# Side chains at the interface of a minibinder and Mini-ribonuclease 3

The target is Mini-ribonuclease 3 from Bacillota, an enzyme involved in ribosomal RNA maturation.

Target sequence: MNSMNPENYSPAAWAYVGDAYYELAMRLLTLQDGPKKMSVLHKETARFVRASFQALASHSIENMLSEEEREILRRGRNTKSGHIPKSASPTEYRLSTGVEGLIGYLYLTGREERAIEILKAMRGCKEEE

The starting design, a 93-residue minibinder: GKKEDKKLAKEVLKAISDMKDFKKILKRYKEKAKRDKDFGRDYLILNLARLLSKNKKYKGVTKKDGSEIFKKAIKKLGVKTVMEIAEKFAKEN

The predicted pose of the binder on its target:
């Protein structure tokens, strides 16, 4: 899993991987919170994967990131990308792509424990703050 | 021109009712912009747009609409000018 070299890929590709890994990890973390009805599981997953939440949370985790991680976040944030969801502003989408890029980069470099640590911190962020 | 853009920014700011959050956002913007100007700018846009969308007197203004208004104001006037307008408004309220 950690044999891939992310330098061979664009930051957009990191976000491509991170889009999937972020959602998988968030679903697993939600299950680890304890038993819940399926409707609650789906609602929590939808909240955490929403671009507006990812954008807000990217600012809340800034101080826990290393300089390397901040640079990876910035590169993901500045990549050109495809479809912007209708519910997201261009600013929210850019920031959310940055988060997915960071999470994807950490996954691709075998740093899943660090990615989970960051995701746990994001889960504590208030969406409306 | 710039005169009309400043007038629009001032009119939009009148929609902000949560002055405590508004002042906090301005302070946090300054802190974040020292490290990363683009990241700070995005923080400002997101959070001002969020405050605008909470004002029920401005029906139909979503976070997306507010984000576009502040993004356009920053593009036309520069973030320094927008912050000067915002800080003056904060002092007056």
């Amino acid at each position: 899993m950690n044999s891939m070299n992310p330098e061979n890929y664009s930051p957009a590709a990191w976000a491509y991987v991170g889009d999937a890994y972020y959602e998988l990890a968030m679903r697993l973390l939600t299950l680890q919170d304890g038993p819940k009805k399926m409707s609650v599981l789906h609602k929590e997953t939808a909240r955490f994967v929403r671009a507006s939440f990812q954008a807000l949370a990217s600012h809340s985790i800034e101080n826990m990131l290393s300089e390397e991680e901040r640079e990876i976040l910035r590169r993901g944030r500045n990549t050109k990308s495809g479809h912007i969801p209708k519910s997201a502003s261009p600013t929210e989408y850019r920031l959310s792509t940055g988060v997915e890029g960071l999470i994807g980069y950490l996954y691709l470099t075998g740093r899943e424990e660090r990615a989970i640590e960051i995701l746990k911190a994001m889960r504590g962020c208030k969406e409306e703050e | 021109g710039k005169k009309e853009d400043k007038k629009l920014a001032k009119e939009v700011l009148k929609a902000i009712s949560d002055m405590k959050d508004f002042k906090k956002i301005l302070k946090r913007y300054k802190e974040k912009a020292k490290r990363d100007k683009d990241f700070g700018r995005d923080y400002l846009i997101l959070n001002l747009a969020r405050l605008l969308s909470k004002n029920k007197k401005y029906k139909g203004v979503t976070k997306k609409d507010g984000s576009e208004i502040f993004k356009k104001a920053i593009k036309k006037l520069g973030v320094k000018t927008v912050m000067e307008i915002a800080e003056k408004f904060a002092k007056e309220n």

The site on the target is mostly helical. At its center, H59 lies near the nonpolar A55, L56, L73 and L95. Around these are E62, the arginines R70, R74, R77 and R94, a loop from K86 to S89, and the C-terminal tail. The binder meets this surface with helices 2, 3 and 4.

All structures here, and all judgments of whether a change strengthens, weakens or maintains binding, come from computation rather than measurement. Each variant is compared with the parent, meaning the best design up to that point, and replacements are always in the binder.

## 1. F39Y+R50H

The pair F39Y+R50H is computed to be strongly unfavorable. In the parent, F39 on helix 3 nestles among target residues H59, E62, L73, R77 and L95, and its backbone hydrogen-bonds to H59. Binder R50, on the same helix, donates a hydrogen bond to the backbone of target E128.

The variant cannot be placed reliably on the target. Tyrosine's hydroxyl may crowd the pocket, or histidine may be too short to reach the tail, but this comparison cannot separate the two.

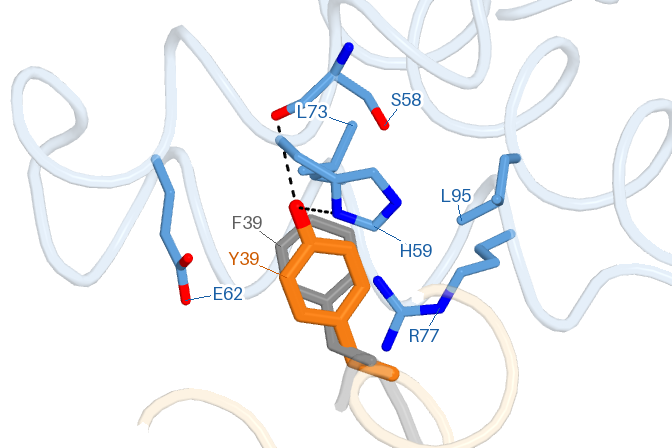
F39Y beside target S58, H59, E62, L73, R77 and L95, with the old side chain in gray, the new one in orange and target residues in blue. In every panel, a dashed line is a polar contact in that particular model; the text counts only contacts that most of the models share.

## 2. R28N+R35Q

R28N+R35Q, both on helix 2, is expected to hurt. Binder R28 has no consistent partner in the parent, whereas R35 forms a salt bridge with target E62, hydrogen-bonds to N63 and lies against the like-charged R70. Neutral glutamine cannot keep the salt bridge, a plausible cost. However, the variant's bound arrangement is uncertain, and R28N may contribute too.

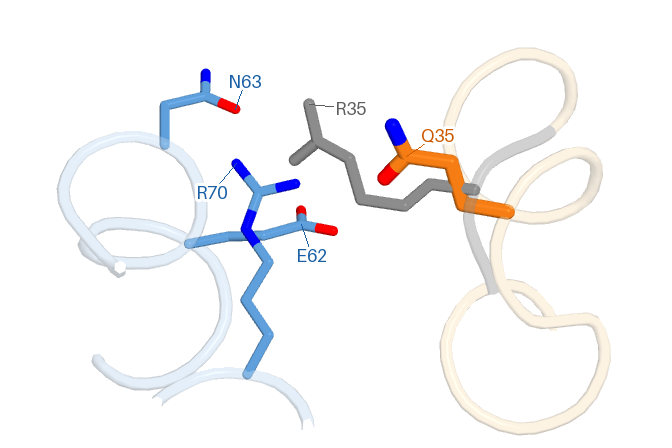
R35Q with target E62, N63 and R70.

## 3. Y43H

The calculation heavily disfavors Y43H. The parent's Y43, on helix 3, rests against target H59 and hydrogen-bonds to it through the binder backbone. No trustworthy model of the variant complex emerges. Since histidine has the same backbone groups, the likely problem is its smaller, more polar ring, which may cover H59 less well.

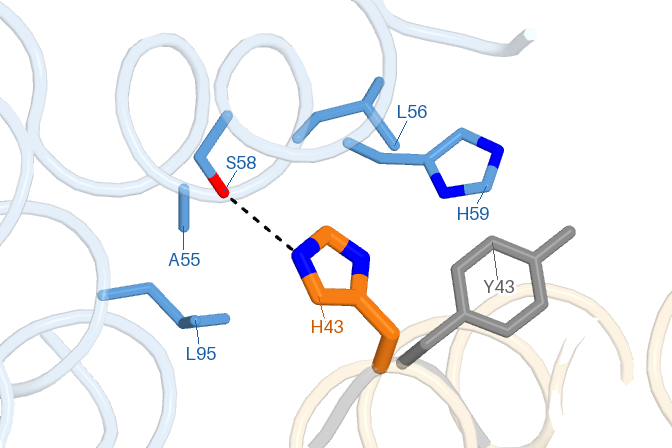
Y43H among target A55, L56, S58, H59 and L95.

## 4. L46I

L46I is predicted to stabilize the complex. Leucine at this helix 3 position contacts target A55, T91, E92 and L95. Isoleucine keeps A55, T91 and L95 but exchanges E92 for L56. Elsewhere, binder K54 loses its hydrogen bond to the backbone of target E128.

The two side chains are isomers that branch at different carbons, so the gain probably reflects shape, with hydrocarbon now facing a nonpolar neighbor in place of a charged one. L46I is carried forward.

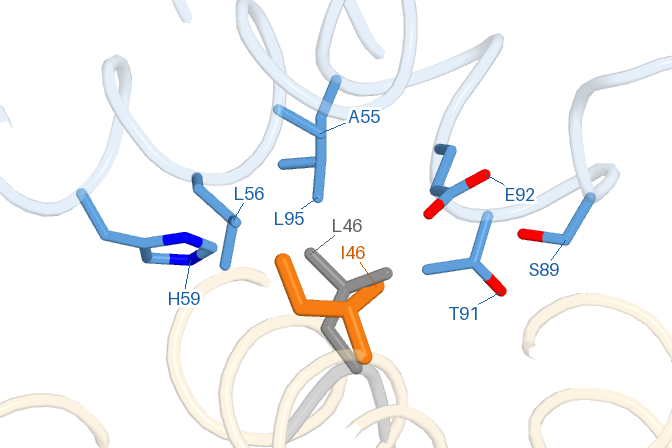
L46I with target A55, L56, H59, S89, T91, E92 and L95.

## 5. R35D

With R35D, the design is predicted to bind more weakly. The parent's arginine pairs with target E62 while lying against target R70. An acid might seem a better neighbor for R70, but aspartate makes no lasting contact with the target. It is probably too short to exploit R70, and it carries the same charge as E62.

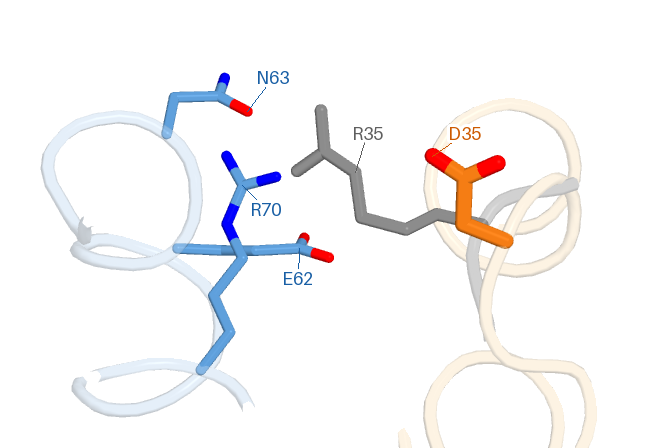
R35D near target E62, N63 and R70.

## 6. F39D

F39D is predicted to destabilize the complex severely. It removes the ring that sits among target H59, E62, L73, R77 and L95, and no dependable binding geometry is found. Although R77 offers a positive charge, a small carboxylate would presumably leave the pocket underfilled and be costly to strip of water beside the leucines.

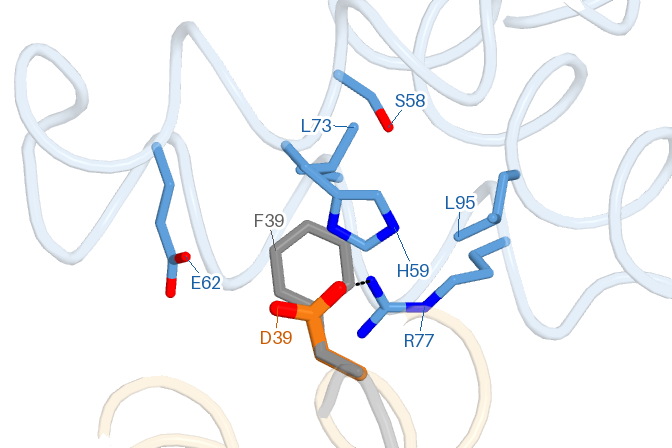
F39D among target S58, H59, E62, L73, R77 and L95.

## 7. F39D+K64S

The combination F39D+K64S is computed to be highly unfavorable. Along with the ring in the pocket by target H59, it removes a helix 4 lysine that leans on target S89. The new contacts cannot be assigned with confidence. F39D alone suffices for a large predicted loss, so we learn only that K64S does not rescue it.

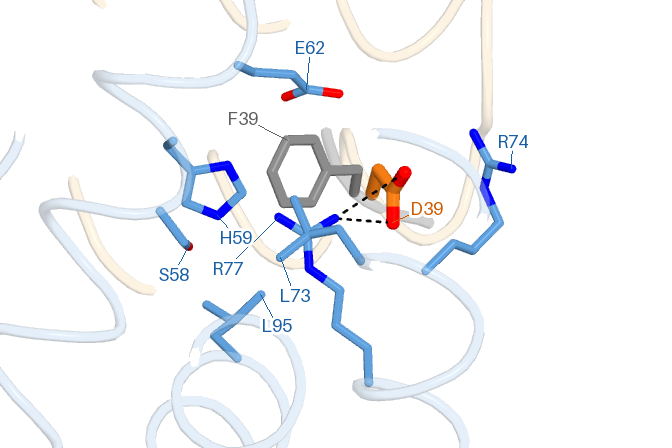
F39D with target S58, H59, E62, L73, R74, R77 and L95.

## 8. K32L

K32L is favored by the calculation. The lysine, on helix 2, lies against target H59, hydrogen-bonds to its backbone and forms a salt bridge with E62. Leucine gives up the polar bonds and simply fits against H59 and E62.

Its neighbors adjust: binder R28 takes over the hydrogen bond to the H59 backbone, binder F39 gains contact with target S58, and binder I46 reaches H59. Closer packing around this histidine may outweigh the lost salt bridge. The parent now carries K32L+L46I.

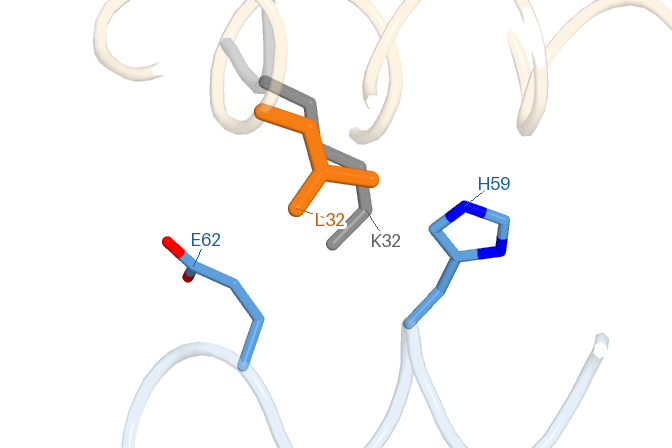
K32L beside target H59 and E62.

## 9. K64Q

K64Q is computed to be roughly neutral. Where lysine contacts target S89, glutamine lies along A88 and S89 and hydrogen-bonds to the backbone of K86 and S87. Added contacts need not add stability, perhaps because hydrogen bonds to an exposed loop merely replace bonds to water. The parent keeps K64.

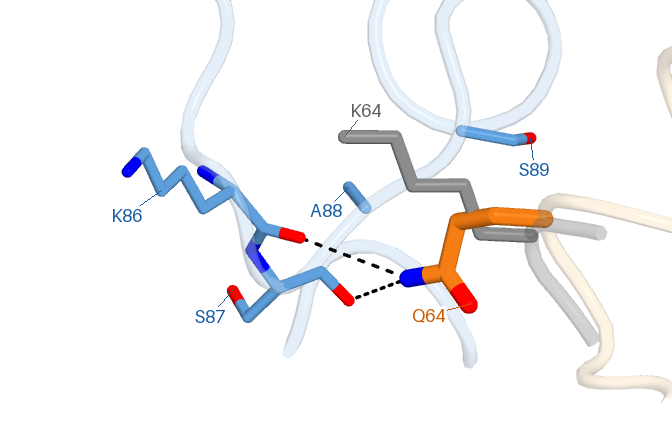
K64Q alongside target K86, S87, A88 and S89.

## 10. F39Y

On its own, F39Y is expected to hurt greatly. The parent's phenylalanine is surrounded by target S58, H59, E62, L73, R77 and L95, while the tyrosine variant has no well-defined position on the target.

This isolates one replacement from variant 1, though in a newer parent. A single added hydroxyl is enough for a large predicted loss. Together with F39D, this suggests a snug pocket that tolerates polar groups poorly.

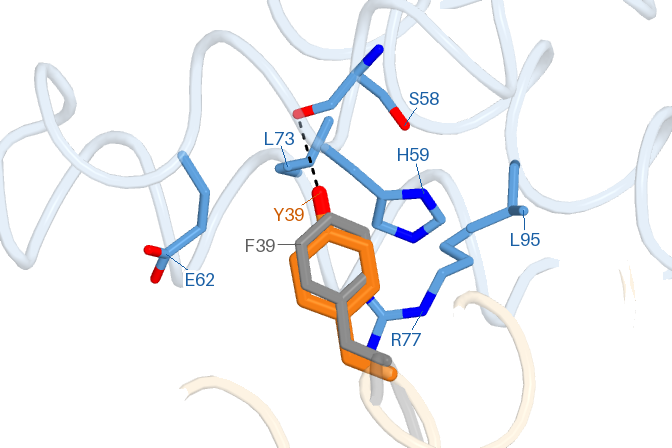
F39Y with target S58, H59, E62, L73, R77 and L95.

## 11. R35V+K63I

The calculation disfavors R35V+K63I. Valine at position 35 still touches target E62 and R70, but lacks arginine's salt bridge to E62 and hydrogen bond to N63. On helix 4, K63 only grazes target S52 and E92, and isoleucine only grazes E92. Binder I46 also loses contact with target L95.

Neither replacement is isolated here. Still, every variant lacking R35 has fared worse, consistent with a useful charge pair to E62.

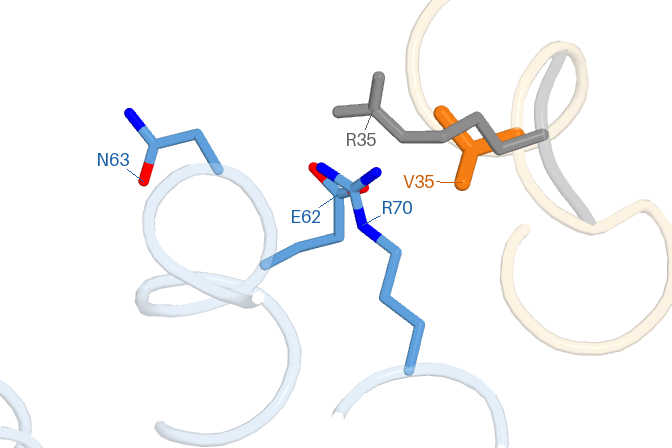
R35V beside target E62, N63 and R70.

## 12. D36I

The D36I variant is predicted to bind far more weakly. D36 sits in the loop between binder helices 2 and 3, where it forms salt bridges with target R74 and R77. The variant's placement is too uncertain to read contacts from, but isoleucine cannot offset the charge of those arginines. Its branched side chain might also strain the loop.

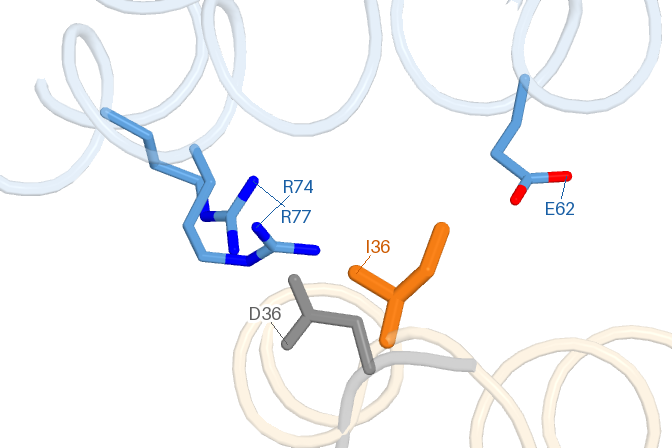
D36I, with the variant superimposed on the parent's pose, near target E62, R74 and R77.

## 13. N47D+K54I

N47D+K54I is strongly disfavored by the calculation. Both positions are on helix 3 and make only glancing contact in the parent, N47 with target L56 and K54 with target E128. The variant yields no reliable complex, and these marginal contacts do not explain so large an effect. One possibility is that adding an acid while removing a base makes this helix less suited to the target's acidic tail.

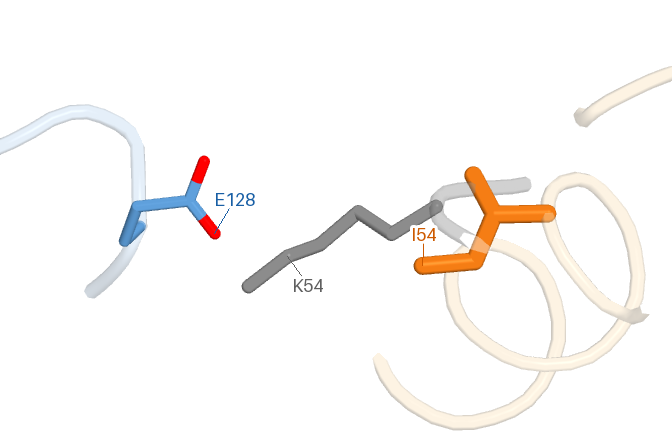
K54I near target E128.

## 14. D21N+K71E

D21N+K71E is expected to help. Position 21, on helix 2, has no persistent target contact before or after. On helix 4, K71 merely brushes target P90, whereas glutamate accepts a hydrogen bond from target T91.

Other contacts appear along binder helix 3: I45 meets target T91, the Y43 backbone regains its hydrogen bond to target H59, and R50 bonds to the backbone of target E127. The carboxylate suits threonine as a partner, but without single replacements the credit belongs to the pair. Both are carried forward.

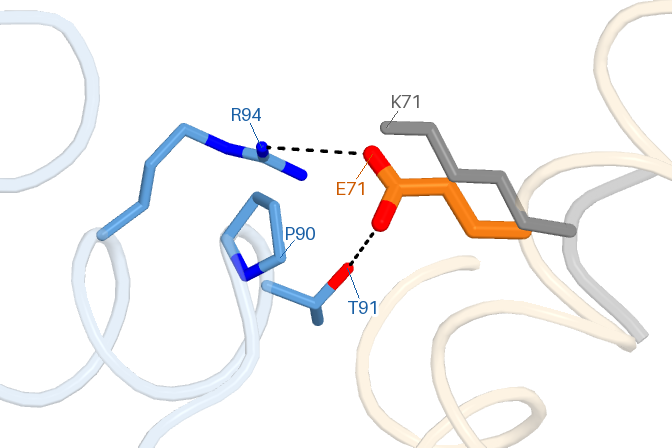
K71E with target P90, T91 and R94.

## 15. R41G+D42L

R41G+D42L, on helix 3, is predicted to destabilize the complex. Glycine removes the close approach of binder R41 to the like-charged target R94 and makes no steady contact itself. Leucine keeps the packing of D42 against target T91 and L95 but loses its salt bridge to R94.

Binder D38 now pairs with target R77 and R94, while binder K64 loses contact with target K86. The new pairing apparently does not compensate for the losses, and glycine may also loosen the helix.

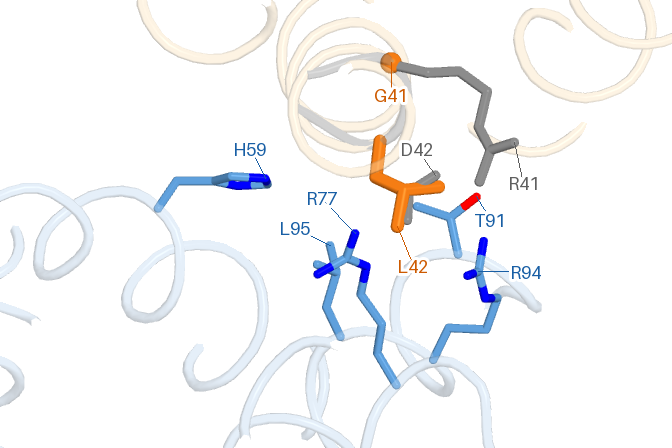
R41G+D42L with target H59, R77, T91, R94 and L95.

## 16. D36N

D36N is computed to be very unfavorable. Aspartate's salt bridges with target R74 and R77 give way to only faint contact with those residues. Because asparagine has nearly the same size and shape, the result points to the negative charge as the essential feature, a reading that also fits D36I.

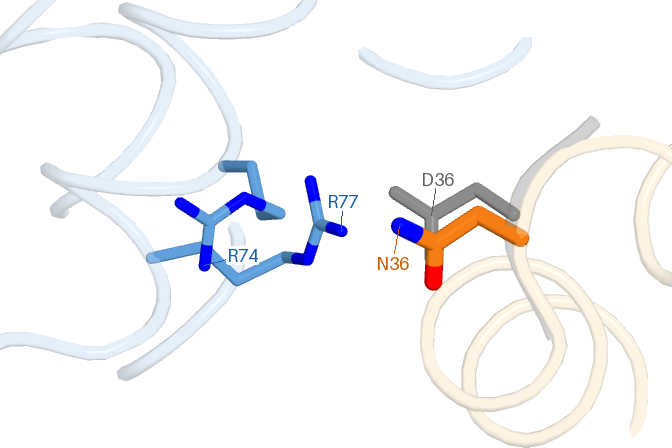
D36N beside target R74 and R77.

## The resulting design

The best design is variant 14, which carries D21N+K32L+L46I+K71E relative to the start. It is predicted to bind far more tightly than the starting design, and its interface is modelled with confidence.

Final sequence: GKKEDKKLAKEVLKAISDMKNFKKILKRYKELAKRDKDFGRDYLIINLARLLSKNKKYKGVTKKDGSEIFEKAIKKLGVKTVMEIAEKFAKEN

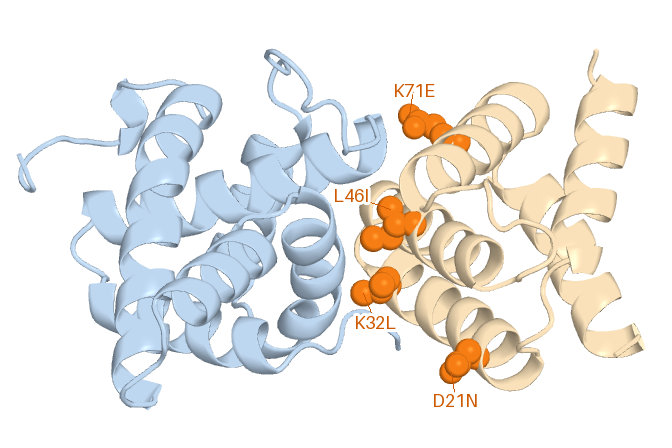
The whole final complex, with the target in pale blue, the binder in pale orange and the side chains that differ from the start as orange spheres.

## What this target wants from a binder

The predictions favor a closely fitted, largely nonpolar core around target H59 and the nearby leucines. On the binder, this means phenylalanine at 39, a large aromatic ring such as tyrosine at 43, isoleucine at 46 and leucine at 32.

Around that core, they favor complementary charges. Binder position 36 needs an acid facing target R74 and R77, and position 35 does best with arginine reaching target E62. Evidence from paired replacements, which is less direct, supports binder D42 beside target R94 and binder E71 beside target T91, the latter accompanied by binder N21.

The calculations argue against a hydroxyl or an acid at binder position 39, histidine at 43, and loss of the charge at 35 or 36. They also disfavor the pairs N47D+K54I and R41G+D42L. Extra hydrogen bonds from position 64 to the target loop bring no predicted gain, and seemingly conservative replacements at 36 and 39 are among the most costly in the models.